Biochemist: The target is an SCP-2 sterol transfer family protein from Actinomycetes: MAAVPELFSPEWAEEVRAAVDRGPGEEARAGKLDSYWEWIARARASYSSSWALGVRDLAGRGPHYLRLGWKDGVCAEAAVVGPDDPLDATYVLAADLATWGALLGGEDPGRIVMYRGLRLEEGEVVRFFRAIYFFVESVAVIGRVPARVP

The starting minibinder is: MDFFYDALDQFVRDLLNGDKSPSEAYREFTRRLREYRRENPNPEDEALFPILISKAKFIVKYLGTYLESR

The predicted pose of the binder on its target:
Amino acid sequence: MAAVPELFSPEWAEEVRAAVDRGPGEEARAGKLDSYWEWIARARASYSSSWALGVRDLAGRGPHYLRLGWKDGVCAEAAVVGPDDPLDATYVLAADLATWGALLGGEDPGRIVMYRGLRLEEGEVVRFFRAIYFFVESVAVIGRVPARVP
Amino acid sequence: MDFFYDALDQFVRDLLNGDKSPSEAYREFTRRLREYRRENPNPEDEALFPILISKAKFIVKYLGTYLESR
């Protein structure tokens, strides 16, 4: 069994990229109506944008971001972006480290997004809402990727 | 998807601009959906309308906290 990657490491970023590109597993899909997933599939099919999902301070090491790139519903790009690098993302969202811990511990990702635990800080909010369920379900997938919290 | 995105965009803008109360914006959004549904019957869309209503409720809650924090 491979070691669990550290949260916001390059190894974790690649595991997240692959996981969100695959999308929700069968168990997660069974918990919602087929029409919910149909809406998400329609939104995802032409989705071309980028997300920087960050922690405001990674255990004293300053802000760190996971940048994910989407092109026509495919996530082929992921990188960790540190405090000295440009984010270069359409949407920037950030949370405290405790919120990332809660997500990894099974806290409902819809509530984390709805109550702004993972808060949209840059990007045009009207357009962001077009695919909000796709975003929420991608956050849910991220929360299921094993990661060691520093 | 053009109509659905346009309706959602307008709903969000109505809430952000403060021109309508959340109740008024929601009623207008649902009115537009009913009119579109009646004028453009499409069996493939029927199951999506409850999802759009659910999204509107999510958006109202989100924007309440967003506007309080800006």

Structural biologist: All the structures and binding changes here are computed predictions, not measurements.

Biochemist: How does S54D alter the interaction?

Structural biologist: It leaves predicted binding essentially unaltered, so serine stays. At this position in the binder's third helix, either residue hydrogen-bonds to target Y133 through both backbone and side chain.

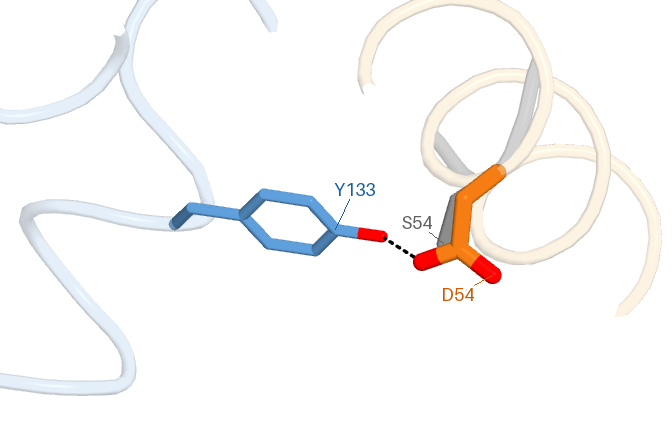
S54D beside target Y133, with the old side chain gray, the new one orange and target residues blue. The close-ups each come from a single predicted structure, whose polar contacts are dashed; the description keeps to bonds found in a majority of the models.

Biochemist: Does Y5V bind more tightly or more loosely?

Structural biologist: Far more loosely, by prediction. Y5, in the binder's first helix, rests against target R130, and the valine design has no reliable placement. Valine may lack the reach needed in this sequence.

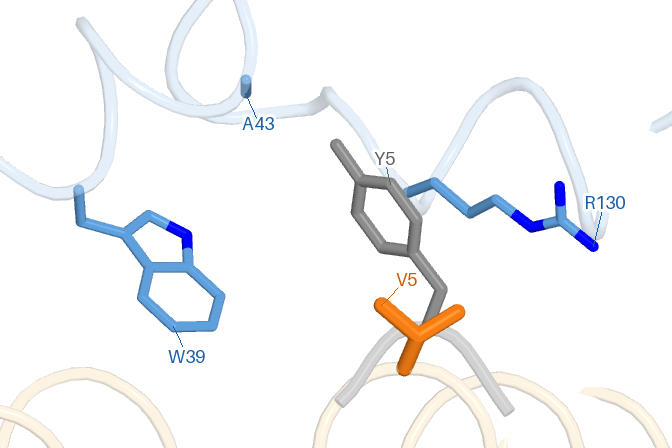
Y5V with target W39, A43 and R130.

Biochemist: Should we expect I51V to improve the binder?

Structural biologist: Yes, improvement is expected, and this becomes the best design so far. Valine keeps the third helix's contacts with target S35, Y36, W39 and Y133. Being smaller, it may fit more comfortably among those rings.

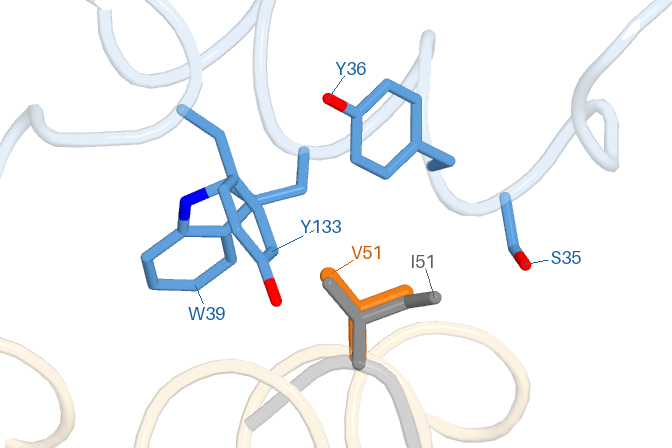
I51V among target S35, Y36, W39 and Y133.

Biochemist: With V51 in place, is S54D deleterious?

Structural biologist: No, it is predicted to be neutral, and is not kept. The hydrogen bonds to target Y133 persist, and the added charge finds no new partner.

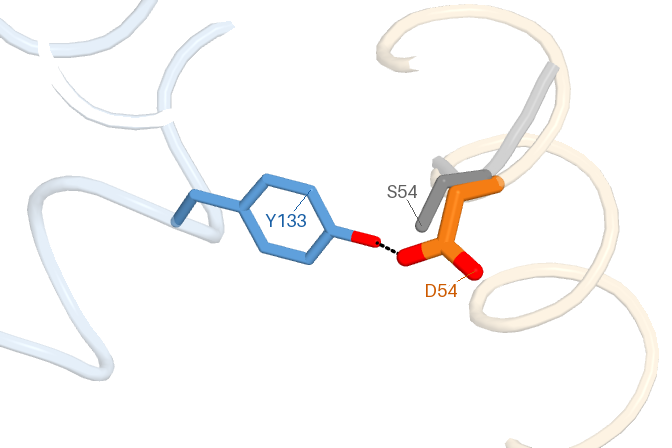
S54D beside target Y133.

Biochemist: What does Y5W do to the interaction?

Structural biologist: The modelled interaction is greatly diminished. Binder Y5 now touches target W39 and R130. Tryptophan also reaches A43, but binder D45 loses its salt bridge to target R42. The larger ring may shift the binder.

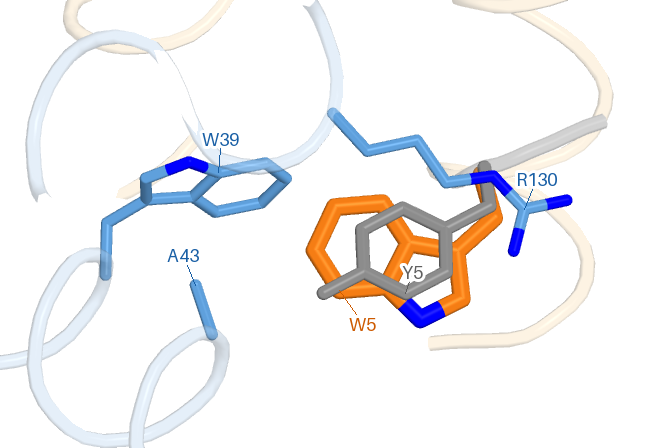
Y5W with target W39, A43 and R130.

Biochemist: Is L52K+F58L+Y66S tighter or looser than the best design so far?

Structural biologist: Much looser in the prediction, with no dependable bound arrangement. In the third helix, L52 meets target W39, F58 covers V113, M114, I132, Y133 and V136, and Y66 lies against R116. Adding charge while removing rings probably spoils this packing, though the blame cannot be divided here.

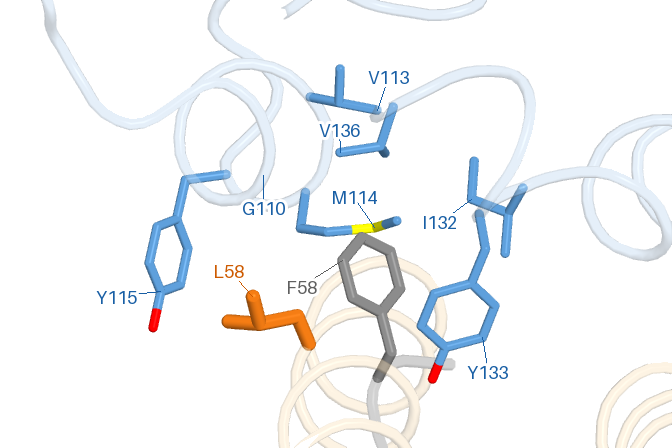
F58L with target residues including M114, I132, Y133 and V136.

Biochemist: Would R13I bring an improvement?

Structural biologist: No, expect no meaningful change, so arginine stays. Either side chain touches target V126 from the first helix, suggesting that the charge matters little.

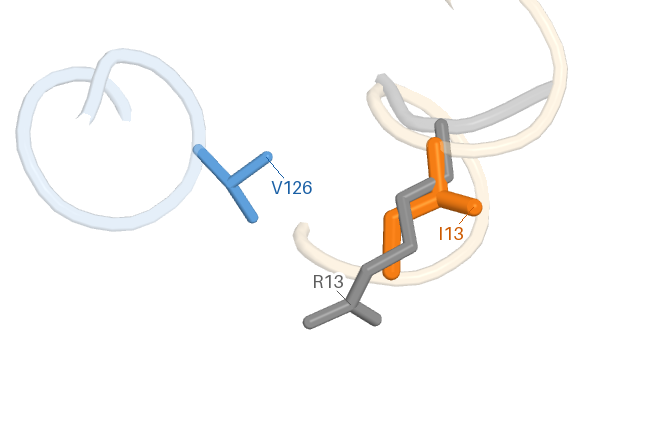
R13I beside target V126.

Biochemist: Is F58L alone deleterious?

Structural biologist: Yes, it is predicted to weaken binding. Leucine retains target M114 and Y133 but loses V113, I132 and V136, and binder S54 loses its hydrogen bonds to Y133. The broad ring seems to span this hydrophobic patch and steady its neighbor.

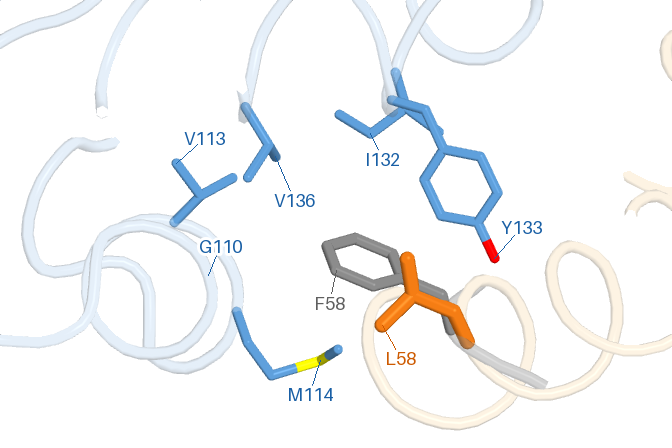
F58L with target V113, M114, I132, Y133 and V136.

Biochemist: How does L8F+R13S+L48I affect the interaction?

Structural biologist: The computed interaction is sharply diminished, and the binder cannot be placed with confidence. Beforehand, first-helix L8 and R13 touch target W39 and V126 respectively, while third-helix L48 meets E38, W39 and R42. Crowding around W39 is plausible, but no substitution is isolated.

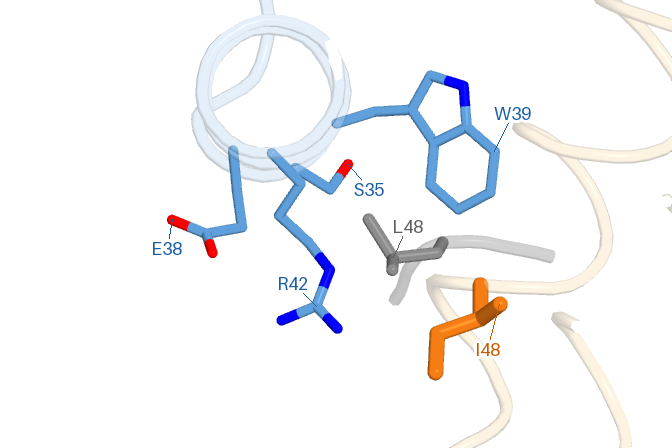
L48I with target S35, E38, W39 and R42.

Biochemist: Does Y5A tighten or loosen binding?

Structural biologist: It loosens predicted binding greatly, leaving no trustworthy complex. Alanine removes the ring that lies against target W39 and R130, support that this design apparently needs.

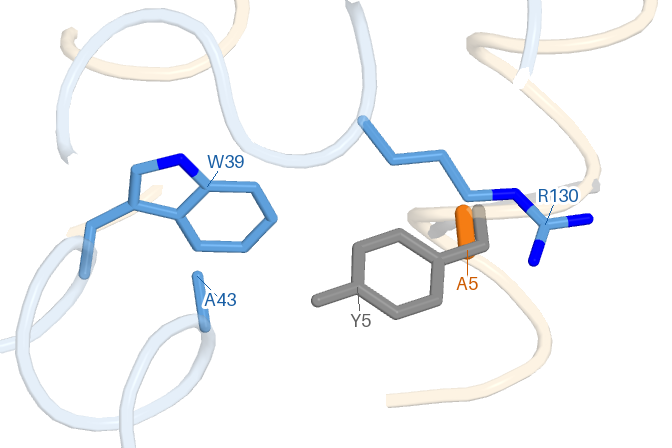
Y5A with target W39, A43 and R130.

Biochemist: Should we expect a gain from L63Q?

Structural biologist: No, expect a steep decline. Third-helix L63 sits against target F129, and the glutamine design finds no convincing fit. A polar amide is probably a poor replacement for leucine against that nonpolar ring.

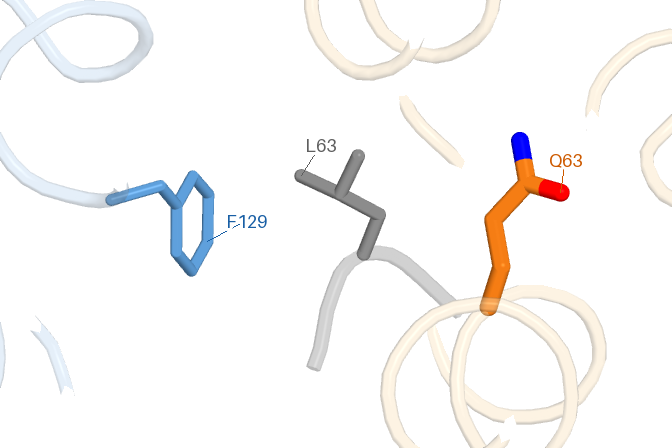
L63Q, overlaid on the earlier design's pose, beside target F129.

Biochemist: Does K61L harm binding?

Structural biologist: No, it is neutral in the model, and is not adopted. Leucine touches target M114 from the third helix, as lysine does, so a hydrocarbon stretch may suffice. Binder M1 gains contact with target A43, without evident benefit.

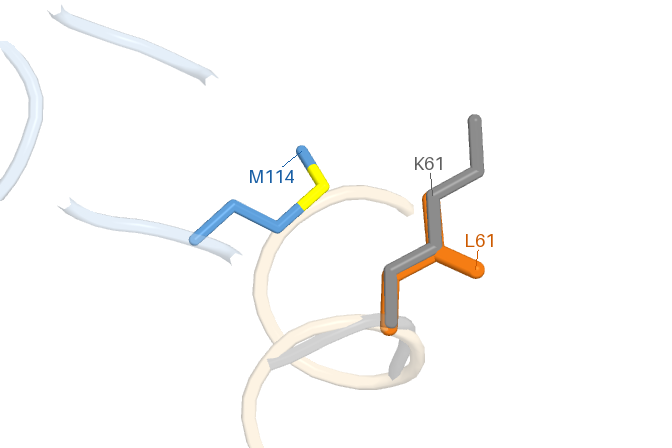
K61L beside target M114.

Biochemist: How does F4K+D9Y+L52W change the interaction?

Structural biologist: It is predicted to be greatly diminished, with no reliable docking. Binder F4 and L52 originally touch target W39, while binder D9 meets V126 and forms a salt bridge with R130. Losing that charge pair, or putting charge and bulk beside W39, could each contribute.

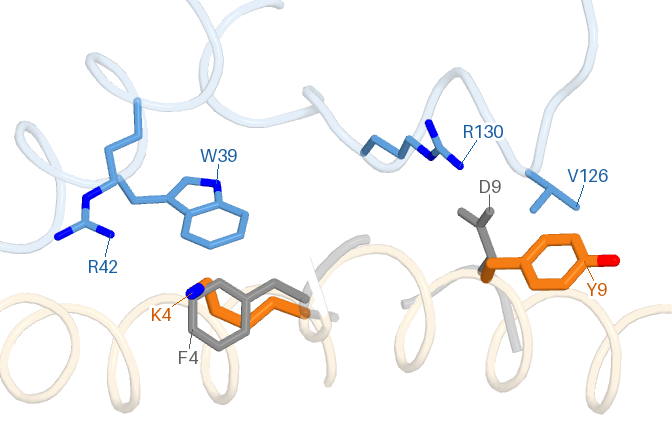
D9Y and F4K, overlaid on the earlier design's pose, with target W39, R42, V126 and R130.

Biochemist: Does L52Y bind more tightly or more loosely?

Structural biologist: Far more loosely, the model predicts. Tyrosine keeps the contact with target W39 and adds a hydrogen bond to it, but binder L8, R13 and L48 lose target W39, V126 and E38 respectively. Its bulk seems to cost more packing than the bond repays.

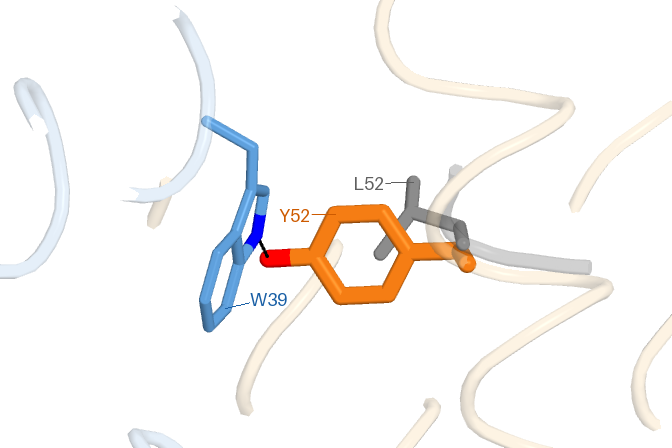
L52Y beside target W39.

Biochemist: Would L8I+V12T+K61T improve the binder?

Structural biologist: Yes, improvement is expected, and all three join V51 in the best design so far. Binder I8 still meets target W39, and first-helix T12 still meets V126 and F129. T61 touches target Y115 as well as M114, and binder M1 picks up A43. The new side chains may fit more snugly, but none can take the credit alone.

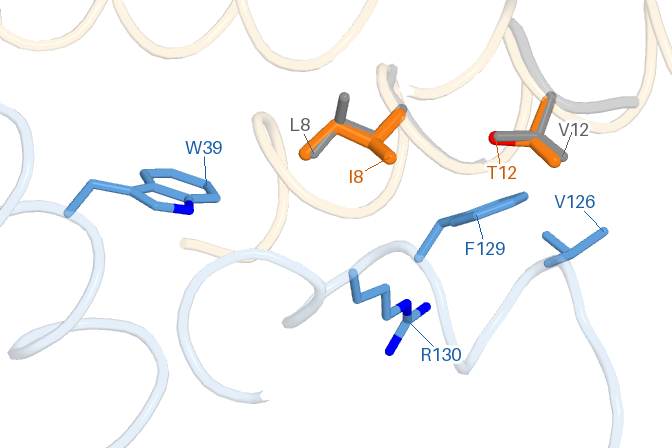
V12T and L8I with target W39, V126, F129 and R130.

Biochemist: Is K55Q deleterious?

Structural biologist: No, it is predicted to be advantageous, and is carried forward. In the third helix, glutamine preserves lysine's packing against target I132 and Y133, its hydrogen bonds to the F129 and R130 backbone, and its own backbone's bond to Y133. Packing against target W39 becomes a hydrogen bond, so a neutral amide may suit these aromatic surroundings better than a charge. Binder A47 and L48 also gain contacts with target S35, while M1 lets go of W39, R42 and A43.

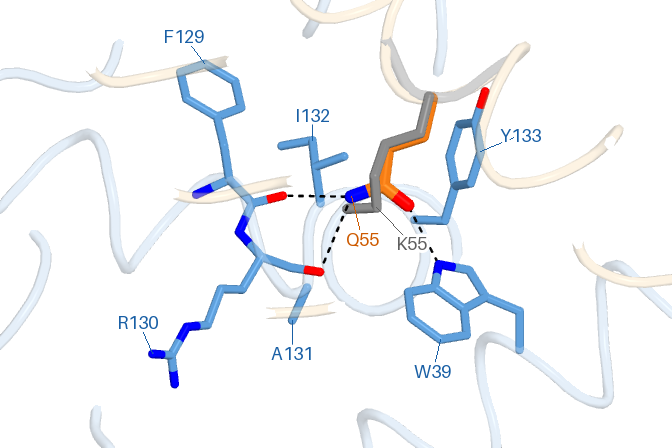
K55Q with target W39 and F129 through Y133.

Biochemist: How does Y5A+Y36F+S69E alter the interaction?

Structural biologist: Predicted binding is about the same, so none is kept. Binder A5 retains target R130, but both it and I8 lose W39. The binder's own residue 36, in the second helix, makes no steady contact either way. E69 replaces serine's hydrogen bond to target R116 with salt bridges to R116 and R119, and binder Y62 gains a hydrogen bond to R116. These gains may offset the alanine, or the substitutions adopted earlier may make Y5 less necessary.

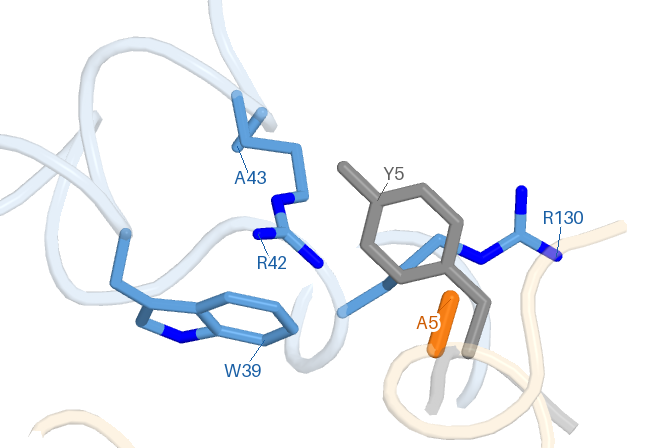
Y5A with target W39, R42, A43 and R130.

Biochemist: Is T65G tighter or looser?

Structural biologist: Neither; it is expected to bind about as well, and threonine stays. Glycine only grazes target R116, which T65 leans on from the third helix, and binder D45 loses its salt bridge to target R42. The contacts do not explain why this costs so little.

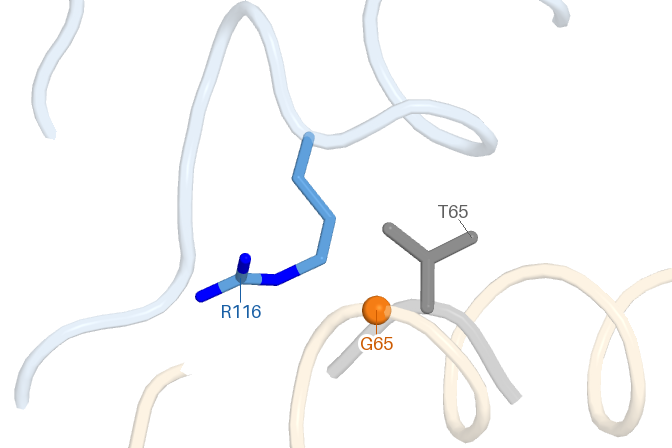
T65G beside target R116.

Biochemist: Should S54D improve the best design so far, now that it carries Q55?

Structural biologist: No, expect no meaningful change, and serine remains. Aspartate keeps the backbone hydrogen bond to target Y133 but loses the side-chain one, which therefore seems dispensable.

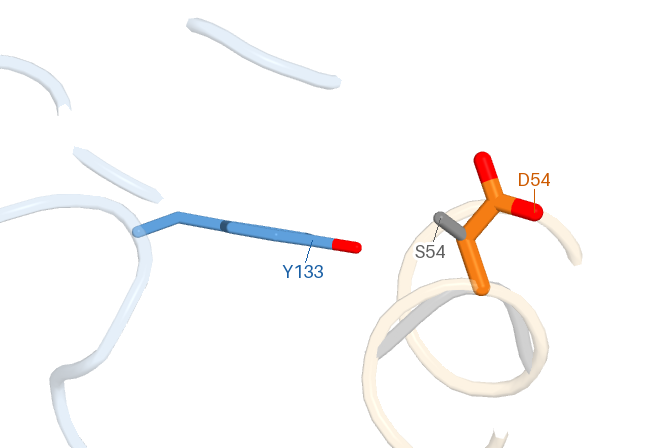
S54D beside target Y133.

Biochemist: Which design is best overall?

Structural biologist: The one carrying L8I+V12T+I51V+K55Q+K61T, which has a confidently modelled interface and is predicted to bind far better than the start: MDFFYDAIDQFTRDLLNGDKSPSEAYREFTRRLREYRRENPNPEDEALFPVLISQAKFIVTYLGTYLESR

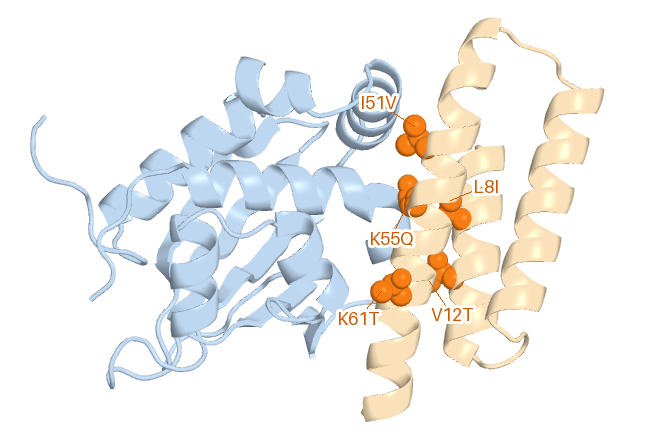
The whole final complex, with the target pale blue, the binder pale orange and side chains that differ from the start as orange spheres.

Biochemist: What does this target want from a binder?

Structural biologist: The predictions favor close packing by the first and third helices around target W39, F129 and Y133. On the binder, that means compact valine at 51, leucine at 52 and 63, a broad phenylalanine at 58 and hydrogen-bonding glutamine at 55. I8, T12 and T61 are favored as a group. Tyrosine is the safest choice at 5, where alanine is tolerated only in a later combination. Positions 13, 54 and 65 each accept the single substitution tried.

The predictions disfavor extra bulk beside target W39 at binder positions 5 and 52, a smaller side chain at 58, and a polar one at 63. A new contact seems worth having only if the surrounding packing survives.